Researcher: Let's begin with the starting design, a nanobody, and how it sits on its target, lipopolysaccharide heptosyltransferase II from a Burkholderiaceae bacterium. Residues are numbered sequentially along each chain as shown, not by an antibody scheme.
Target sequence, possibly one domain of the enzyme: MPRILVIAPHWIGDAVMSLPLITLIHNRFPNSSIDVLCTPWVGPIYRACPEMTSIIEHDFQHGALQWGLRRSIAQELKRQDYEMAFVLPNSFKSALIPWLAKIPKRIGYQGEFRFGLINLSLPNPSRHVRTPMIEHYAKLVEGLNPNSGSKKSSSASLND
Starting nanobody: DVQLVESGGGSVQAGGSLRLSCAASGKTDGILAMGWFRQAPGKEREGVAAGFTPVGFTYYADSVKGRFTVSLDNAENTVYLQMNSLKPEDTALYYCAAAYDDEDSGDPGVDEVYWGQGTQVTVSS

Co-folded model of the target and the binder:
């Protein structure tokens, strides 16, 4: 049974917009556990999500690195043997825990300093075209495809 | 604004070594990471090695692990790249870069990145 980690957005609105992604992950891996790492502030959004197995809450403060906390969380998560992590925020900091926890598949959008931290990356189109946030998060399942971001990107390719 | 000045590029035979350095000046408070990127002719720029400045941990592209070492001198706002066992495919224009934290980490934002002008590294077989 695969274990899947989701690194949640910091803001409540983005957490709500991420819920269709959770459904897509569940449909792709119906026998998996799906855990979310989030702040207590957004935890209630994911508690309302029936596909979610566990809610892992830690008090990440906005604008703060909290390196000791991130390192200790990563050590805890390393023992859980997650097969993959979906990293929903685009910041450098959001990729630290999955990388330190040695999760083998780390899915996220490309970022300049995220090389090596994210290893199943999608091109980030936000510089030139505004994508609705629901669609933006949902496209992360395409990171599981070895050819993701290479050809024929459309909303139809998101529907298996 | 921050300014980044690279030095140490040059030509070397395969198997050789080079050491790059990059000094940051100007508004250096708030730098979260400094690192090295490279661009070979006809290819996209790629990350090579970077250091996380607040605590100094480092990370590398798979192609350079075990051969390159990045190090940070926070007192001088300087990042170094020690390049050992160089191969012809390491030939590229090497850029220093610095990243600032994007305070809105919950959006599809992008970390703010500043770039140096680049220093050429050429590895002959």
């Amino acid at each position: 049974m695969p274990r899947i980690l989701v690194i949640a957005p910091h803001w409540i609105g983005d957490a709500v917009m991420s819920l269709p992604l959770i459904t897509l992950i569940h449909n792709r891996f119906p026998n998996s556990s799906i855990d979310v790492l989030c702040t207590p502030w957004v935890g209630p959004i994911y508690r309302a999500c029936p596909e979610m197995t566990s809610i892992i809450e830690h008090d990440f403060q906005h604008g703060a690195l909290q390196w000791g906390l991130r390192r200790s969380i990563a050590q805890e998560l390393k023992r859980q043997d997650y097969e993959m992590a979906f990293v929903l925020p685009n910041s450098f900091k959001s990729a630290l825990i999955p990388w330190l926890a040695k999760i083998p598949k780390r899915i996220g959008y490309q970022g300049e300093f995220r090389f090596g931290l994210i290893n199943l990356s999608l091109p980030n189109p936000s510089r030139h075209v505004r994508t609705p946030m629901i669609e933006h998060y949902a496209k992360l399942v395409e990171g599981l495809n070895p050819n993701s971001g290479s050809k024929k990107s459309s909303s139809a390719s998101l529907n298996d | 604004d921050v300014q980044l000045v690279e030095s140490g590029g040059g030509s070397v035979q395969a198997g050789g070594s080079l050491r790059l350095s990059c000094a940051a000046s100007g508004k250096t408070d708030g730098i979260l990471a400094m690192g090295w990127f490279r661009q070979a002719p006809g290819k996209e720029r790629e990350g090579v090695a970077a250091g996380f400045t607040p605590v100094g941990f480092t990370y590398y592209a798979d192609s350079v692990k075990g051969r390159f070492t990045v190090s940070l001198d926070n007192a001088e706002n300087t990042v170094y790249l020690q390049m050992n066992s160089l191969k012809p495919e390491d030939t590229a224009l090497y850029y220093c870069a610095a990243a600032y934290d994007d305070e809105d980490s919950g959006d599809p934002g992008v970390d703010e990145v500043y770039w140096g002008q680049g220093t050429q590294v050429t590895v002959s077989s």

Modeller: In the modelled complex, the nanobody covers a greasy, aromatic patch of the target. From CDR2, Phe52, Val55 and Phe57 lie against the target's Trp67, and Tyr59 reaches target residues Phe92, Phe115 and Leu117, while its side chain hydrogen-bonds to the backbone of Phe113. Four small binder residues, Ala33 in CDR1, Ala50 in CDR2, and Ala97 and Ala99 in CDR3, line up against that same Phe113.

The polar contacts come mostly from CDR3. Binder Asp101 forms a salt bridge with target Lys93, the side chain of Asp111 hydrogen-bonds to the backbone of Phe92, and the backbones of Glu103 and Pro108 bond to target His62 and Asn90. One awkward spot is binder Asp107, which sits near target Asp14, also negative.

Every structure here, and every gain, loss or tie, is a computational estimate and not a laboratory measurement.

Researcher: The first step is L32Y + S105M + P108T, with the starting design as the parent sequence. Leu32, in CDR1, only grazes target Lys93. Ser105, in CDR3, has no lasting contact. Pro108 rests on target Met133 and His136 as well as making its backbone bond to Asn90. What happens?

Modeller: The set is computed to be neutral, so the parent sequence stays as it is. Tyr32 now lies against Phe92, and Met105 against Ser91. Thr108 keeps the backbone bond and Met133 but loses His136. The bond to Asn90 probably survives because it doesn't depend on the side chain at 108.

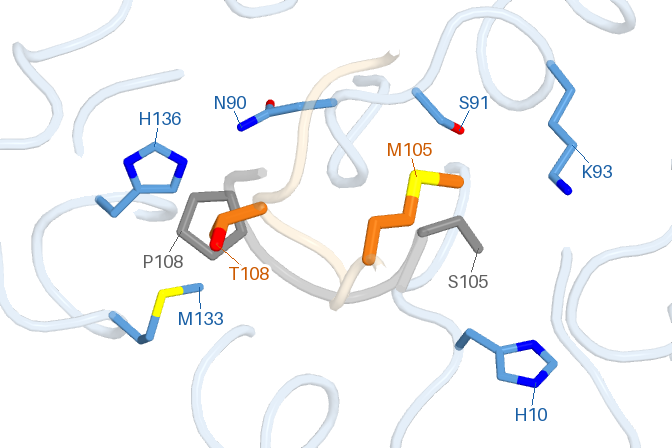
Close-up of P108T and S105M near target residues Asn90, Ser91, Met133 and His136, with the old side chains gray, the new ones orange and the target's residues blue. Dashes in these pictures mark polar contacts in a single prediction; the description keeps to bonds found in a majority of the models.

Researcher: Next is a single substitution in CDR3, D101P. Asp101 holds the salt bridge with target Lys93. Does replacing a charged residue with proline matter?

Modeller: In silico, the variant performs about as well as the parent sequence, which is kept. Pro101 has no lasting contact with the target, so the salt bridge is simply gone. A likely reading is that this charge pair, at the watery edge of the interface, adds little to predicted binding.

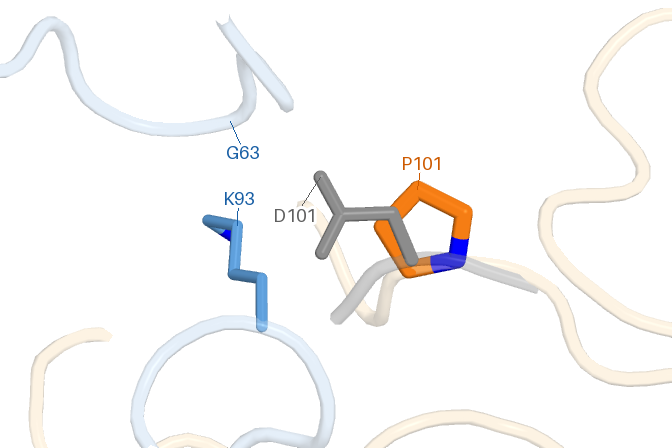
Close-up of D101P beside target residues Gly63 and Lys93.

Researcher: The following step is F57W + A97F + G109H. Phe57, in CDR2, lies against target Trp67 and Trp99. Ala97, in CDR3, touches Phe113, and Gly109, also in CDR3, just brushes Asn90. All three side chains get bigger. How does the set fare?

Modeller: It underperforms the parent sequence in silico by a wide margin and is not carried forward. The predicted placement is too uncertain for any new contact to be trusted. Crowding from the added bulk is a plausible cause, but the set can't show which substitution is responsible.

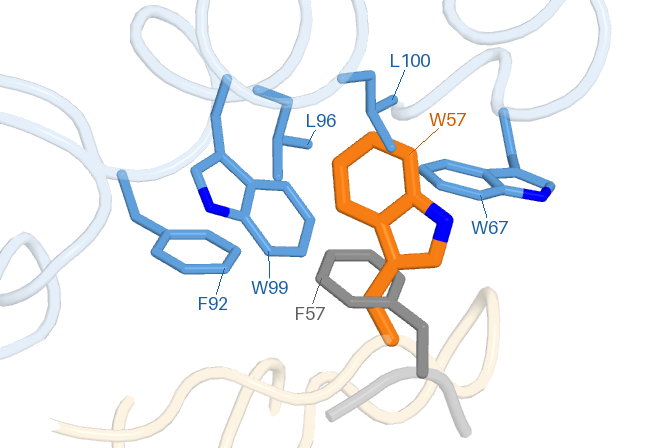
Close-up of F57W, laid onto the earlier design's pose, with target residues Trp67, Phe92 and Trp99.

Researcher: Position 57 changes again in F57V + A99E + E103N. Phe57 still covers Trp67 and Trp99, Ala99 touches Phe113, and the backbone of Glu103 bonds to His62. What does this combination do?

Modeller: It's a tie by computation, and the parent sequence remains. The binder shifts on the target. Val57 keeps Trp67 but gives up Trp99, and Glu99 reaches both Phe92 and Phe113. Asn103 leans on Asn90 and forms backbone-to-backbone hydrogen bonds with Asn90 and Ser91. Elsewhere, Pro54 loses Leu65 and Asp111 loses its bond to the Phe92 backbone. Gains and losses may roughly cancel.

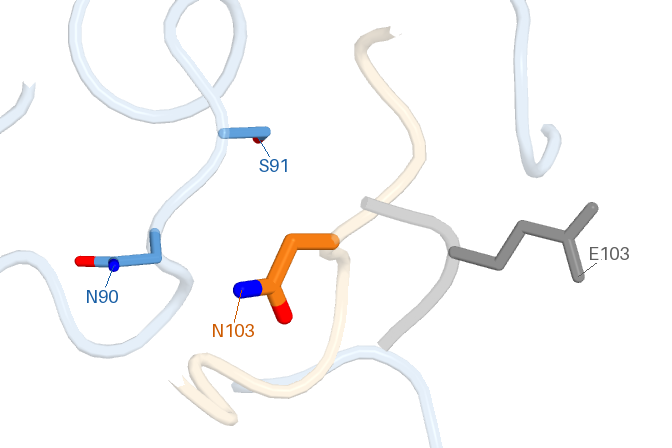
Close-up of E103N beside target residues Asn90 and Ser91, with the old binder laid onto the new pose.

Researcher: Now a lone CDR2 substitution, P54Y. Pro54 rests on target Leu65. Does an aromatic ring do better there?

Modeller: No difference emerges; the step is computed to be neutral and the parent sequence stands. Tyr54 has no lasting contact, so the touch on Leu65 disappears, while Ala33 picks up Phe92. The contact between Pro54 and Leu65 is probably a minor one.

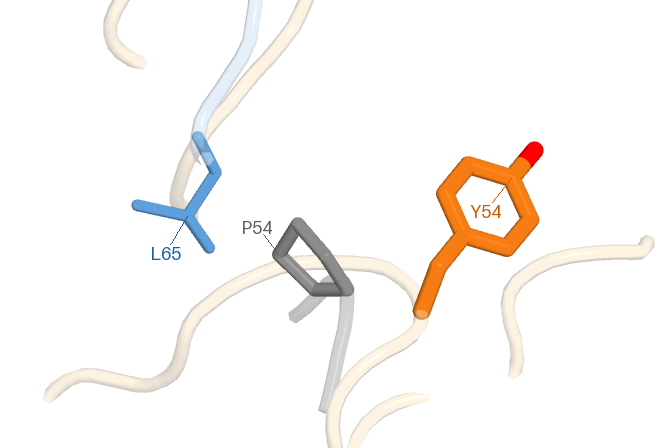
Close-up of P54Y near target residue Leu65.

Researcher: Three CDR3 positions come back in D101Q + S105V + P108Y. Asp101 has its salt bridge with Lys93, Ser105 has no lasting contact, and Pro108 has its backbone bond to Asn90 plus Met133 and His136. Where does this land?

Modeller: Level with the parent sequence in silico, so nothing is carried forward. Gln101 only skims Gly63 and Leu65, and Val105 has equally faint contact with Trp11 and His62. Tyr108 retains everything Pro108 had, including the backbone bond. Here too the Lys93 salt bridge is lost without a visible penalty, which suggests it's dispensable in this background.

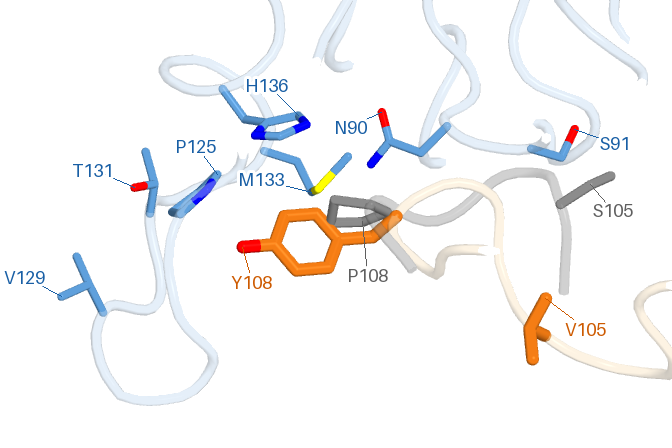
Close-up of P108Y and S105V with target residues Asn90, Ser91, Met133 and His136.

Researcher: The next set is V55M + S105M + G106R. Val55, in CDR2, sits on Trp67. Ser105 is without a steady partner, and its CDR3 neighbour Gly106 lightly touches His10, Trp11 and Asp14. Do longer side chains find more to hold?

Modeller: They find contacts, but the set is computed to be neutral and the parent sequence is unchanged. Met55 stays on Trp67, Met105 reaches His10, Pro89 and Ser91, and Arg106 lies along Trp11. Asp107 also gains a salt bridge with target Arg130, while Pro54 loses Leu65. Long, flexible side chains may lose as much freedom as they gain in contact.

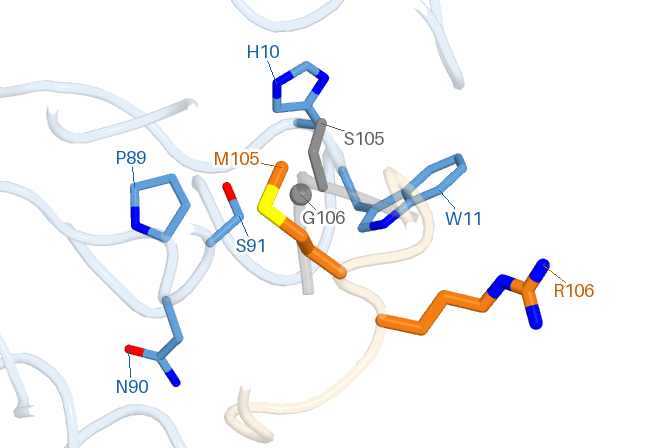
Close-up of G106R and S105M with target residues His10, Trp11, Pro89 and Ser91, the old binder laid onto the new pose.

Researcher: Then A97Y + A98Q + D107A, all in CDR3. Ala97 touches Phe113, Ala98 only grazes it, and Asp107 sits near the like-charged Asp14. What is the outcome?

Modeller: Computed to be strongly unfavorable, so the set is dropped. The binder shifts. Tyr97 still meets Phe113, Gln98 holds nothing steadily, and Ala107 makes a backbone bond to Asn90. Asp111 gains Phe113, but Ala50 loses it and Val113 loses Glu112. Tyr97's bulk may be displacing its neighbours, though the three substitutions can't be separated.

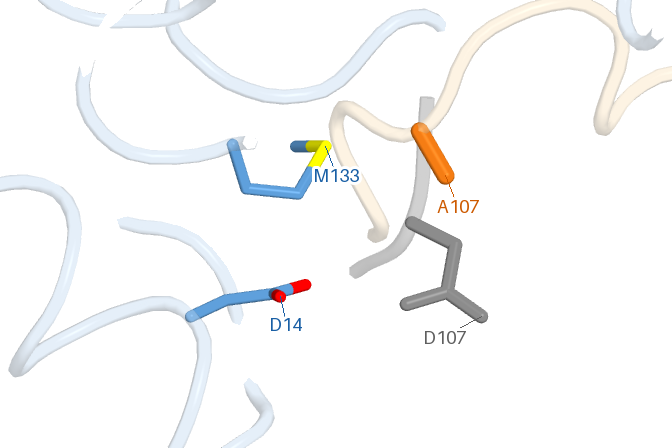
Close-up of D107A with target residues Asp14 and Met133.

Researcher: Another mixed set follows: A33Y + A97V + S105N. In the parent sequence, Ala33 and Ala97 both touch Phe113, and Ser105 touches nothing steadily. How does it compare?

Modeller: It falls far behind the parent sequence in silico and is left out. Tyr33 spans Phe92 and Phe113, Val97 stays on Phe113, and Asn105 makes only faint contact with Pro89 and Asn90. The side chain of Glu103 gains a hydrogen bond to His62. However, the binder shifts, and Ala50 loses Phe113, Pro54 loses Leu65 and Pro108 loses Met133. Extra size at 33, 97 or both may be too much beside Phe113.

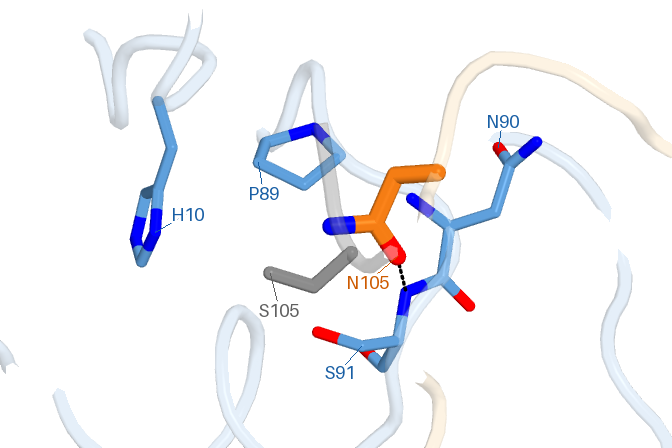
Close-up of S105N with target residues Pro89, Asn90 and Ser91.

Researcher: Now A99L alone. Ala99, in CDR3, reaches only Phe113. What does leucine do there?

Modeller: This substitution outperforms the parent sequence in silico and is carried forward, so the parent now has Leu99. The new side chain covers both Phe92 and Phe113. A larger greasy side chain between two aromatic rings probably buries more nonpolar surface, and here the gain belongs to one substitution.

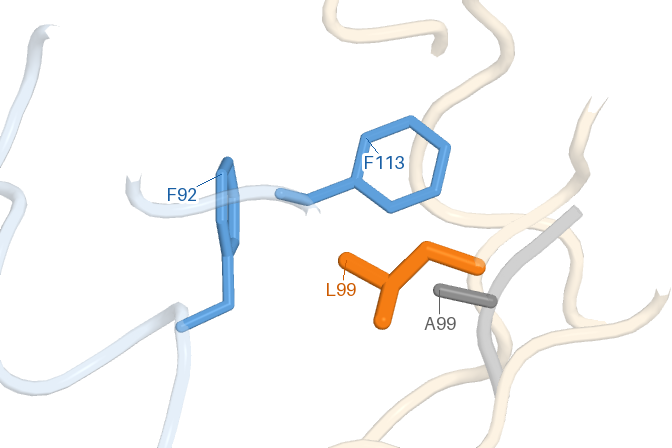
Close-up of A99L against target residues Phe92 and Phe113.

Researcher: With Leu99 in place, the next step is A33V. Ala33, in CDR1, touches Phe113. Does a slightly larger nonpolar residue help?

Modeller: The two are computed to be about equal, so Ala33 stays. Val33 reaches Phe92 as well as Phe113. Leu99 already covers both rings, so the added contact may be partly redundant.

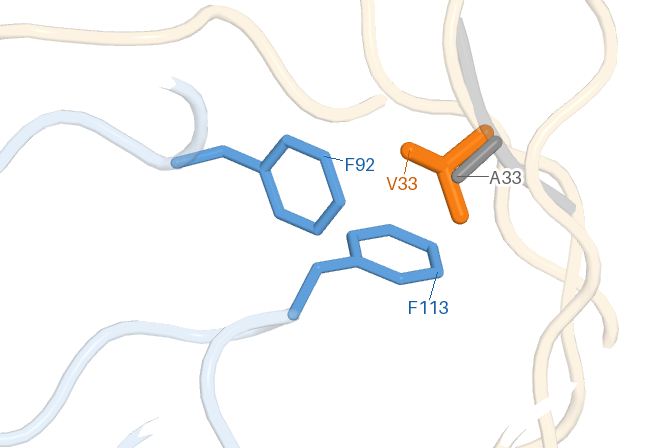
Close-up of A33V near target residues Phe92 and Phe113.

Researcher: The next set is P54M + F57A + E112L. Pro54 sits on Leu65, Phe57 covers Trp67 and Trp99, and Glu112, late in CDR3, has no steady target contact. What comes of it?

Modeller: The set is computed to be favorable, and all three substitutions join the parent sequence. Ala57 keeps Trp67 only, and neither Met54 nor Leu112 has a lasting contact. The neighbours gain instead. Thr58 forms a backbone-to-backbone hydrogen bond with target Asn159, and its side chain also bonds to that backbone, while Tyr59 reaches Trp99. Those polar bonds are a likely source of the gain, but no single substitution can be credited.

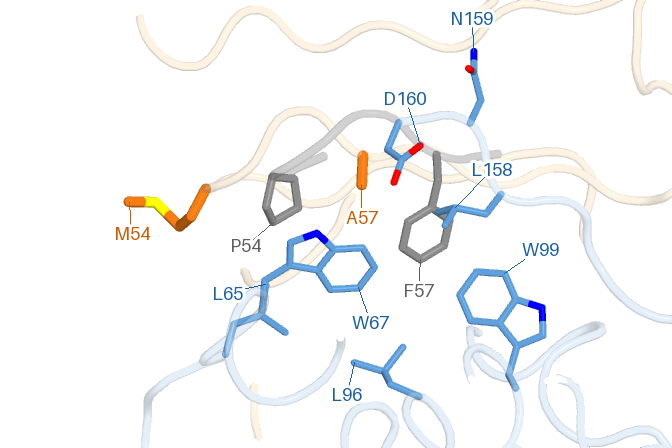
Close-up of F57A and P54M with target residues Leu65, Trp67, Trp99 and Asn159.

Researcher: From that parent comes A57M + L99V + D101S. Ala57 touches Trp67, Leu99 covers Phe92 and Phe113, and Asp101 has its salt bridge with Lys93. Does the set hold up?

Modeller: It underperforms the parent sequence in silico and is rejected. Met57 touches Trp67, Trp99 and Leu100, and Val99 still reaches both phenylalanines, but Ser101 only brushes Gly63 and Lys93. The binder shifts, and Thr58 loses both hydrogen bonds to Asn159. Losing those bonds may explain the drop, though three substitutions are mixed together.

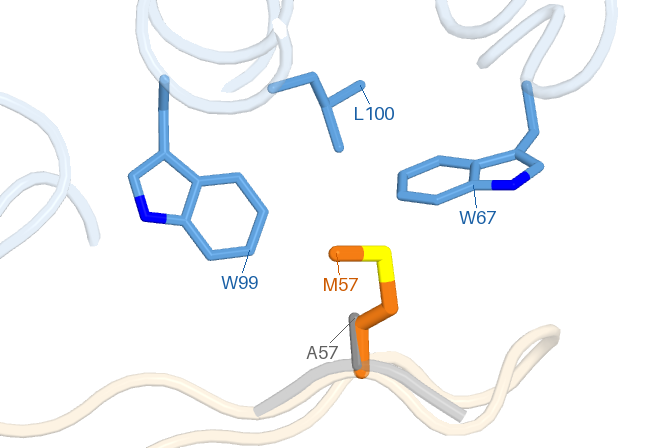
Close-up of A57M with target residues Trp67, Trp99 and Leu100, the old binder laid onto the new pose.

Researcher: A33V returns, now in the parent carrying Met54, Ala57, Leu99 and Leu112. Ala33 again touches only Phe113. Is the result the same?

Modeller: No, this time it is computed to be favorable, and Val33 is carried forward. The contacts match those of the earlier attempt, with valine meeting Phe92 and Phe113. Extra nonpolar contact suits those rings, but it doesn't explain why the benefit appears only in this background.

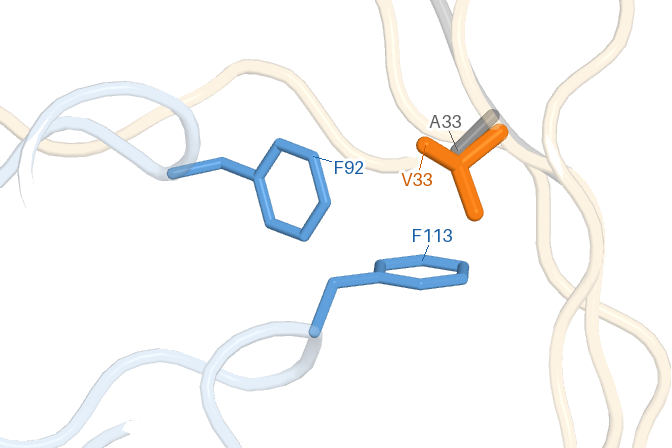
Close-up of A33V in the updated parent, with target residues Phe92 and Phe113.

Researcher: Next is S105T. In this parent, Ser105 makes faint contact with Trp11, Asp14 and Pro89. Does the extra methyl group count?

Modeller: Not detectably: the step is computed to be neutral, and Ser105 stays. Thr105 only skims His62, and Asp101 rests less closely on Lys93. Position 105 probably lies too far from the target for so small a change to register.

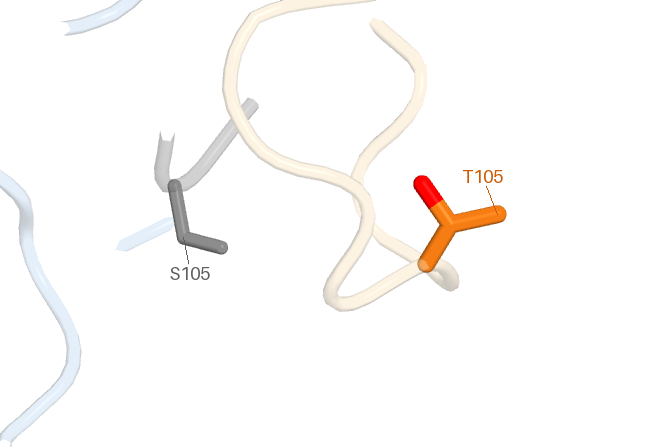
Close-up of S105T, the old binder laid onto the new pose, with no target residue close enough to be drawn.

Researcher: Then G35Y, in CDR1. Gly35 has no side chain and only grazes Phe113. Can a tyrosine use that space?

Modeller: It is computed to be highly unfavorable, and Gly35 is kept. Tyr35 does gain contacts: it lies on Phe113 and Phe115, and its side chain hydrogen-bonds to the Phe113 backbone. Tyr60 and Asp62 also pick up contacts with Asn159 and Ser155. In exchange, Val33 loses Phe113, and Ala50 loses both Phe113 and Phe115. The large ring probably crowds out neighbours that already fit.

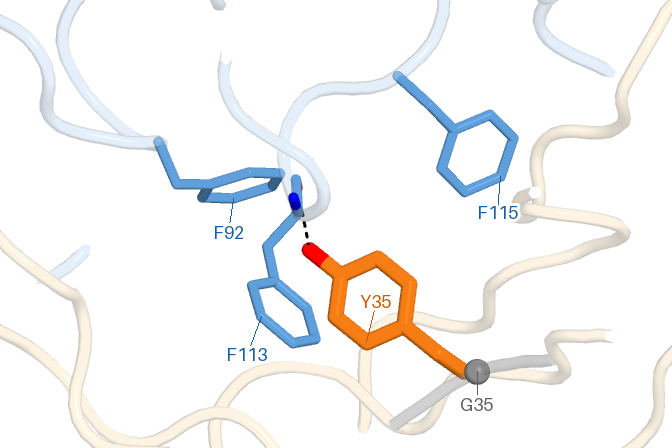
Close-up of G35Y with target residues Phe92, Phe113 and Phe115.

Researcher: And G106N, in CDR3? Gly106 lightly touches Asn90, Met133, His136 and Tyr137.

Modeller: Performance in silico is about the same, so Gly106 remains. Asn106 has no lasting contact. The faint touches it replaces were probably worth little.

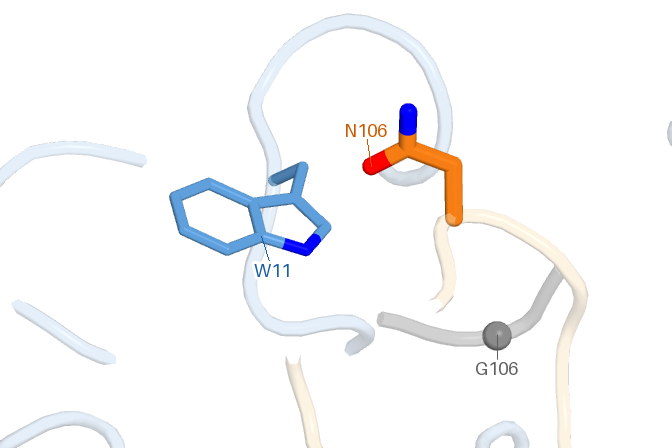
Close-up of G106N near target residue Trp11, the old binder laid onto the new pose.

Researcher: That is the last step. Which sequence stands at the end, and how does it compare with the start?

Modeller: The best design carries A33V + P54M + F57A + A99L + E112L, and it outperforms the starting design in silico by a wide margin. Its predicted placement is confident, though whether it really binds is unknown.
Final nanobody: DVQLVESGGGSVQAGGSLRLSCAASGKTDGILVMGWFRQAPGKEREGVAAGFTMVGATYYADSVKGRFTVSLDNAENTVYLQMNSLKPEDTALYYCAALYDDEDSGDPGVDLVYWGQGTQVTVSS

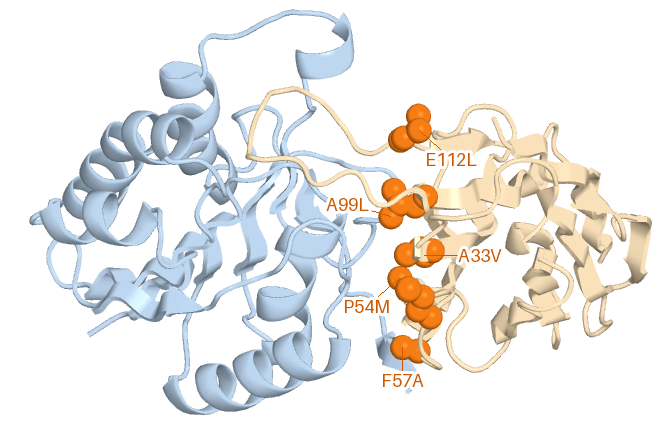
The whole final complex, with the target pale blue, the binder pale orange, and the side chains that differ from the start shown as orange spheres.

Researcher: So what does this target want from a binder?

Modeller: The predictions favor medium-sized, greasy side chains facing target Phe92 and Phe113. Leucine at 99 is the clearest case, since it helps on its own. Valine at 33 also helps alone, but only once the CDR2 and Glu112 changes are present.

Close to Phe113, size needs restraint. Tyrosine at 35 is costly by itself, so glycine is favored there. Every set that enlarges Ala97 falls far behind, which argues for keeping alanine, although other substitutions came along each time.

In CDR2, the predictions favor Met54 and Ala57 together with Leu112, with Thr58 bonded to the backbone of Asn159. Their separate shares are unknown. Tyr59 and Phe52 keep broad contact with the aromatic patch in the final model, and neither was varied, so keeping them is the cautious choice.

The rim of CDR3 is more forgiving. Threonine at 105 and asparagine at 106 change little when tested alone. Pro108 can become threonine or tyrosine within neutral sets, with its backbone bond to Asn90 intact. The Asp101 salt bridge looks dispensable in the starting design, though its loss is untested alone in the final one.

What to avoid is bulk beside Phe113 that pushes good neighbours away. A new contact is no guarantee of a better design: it has to come without losing the ones that already fit.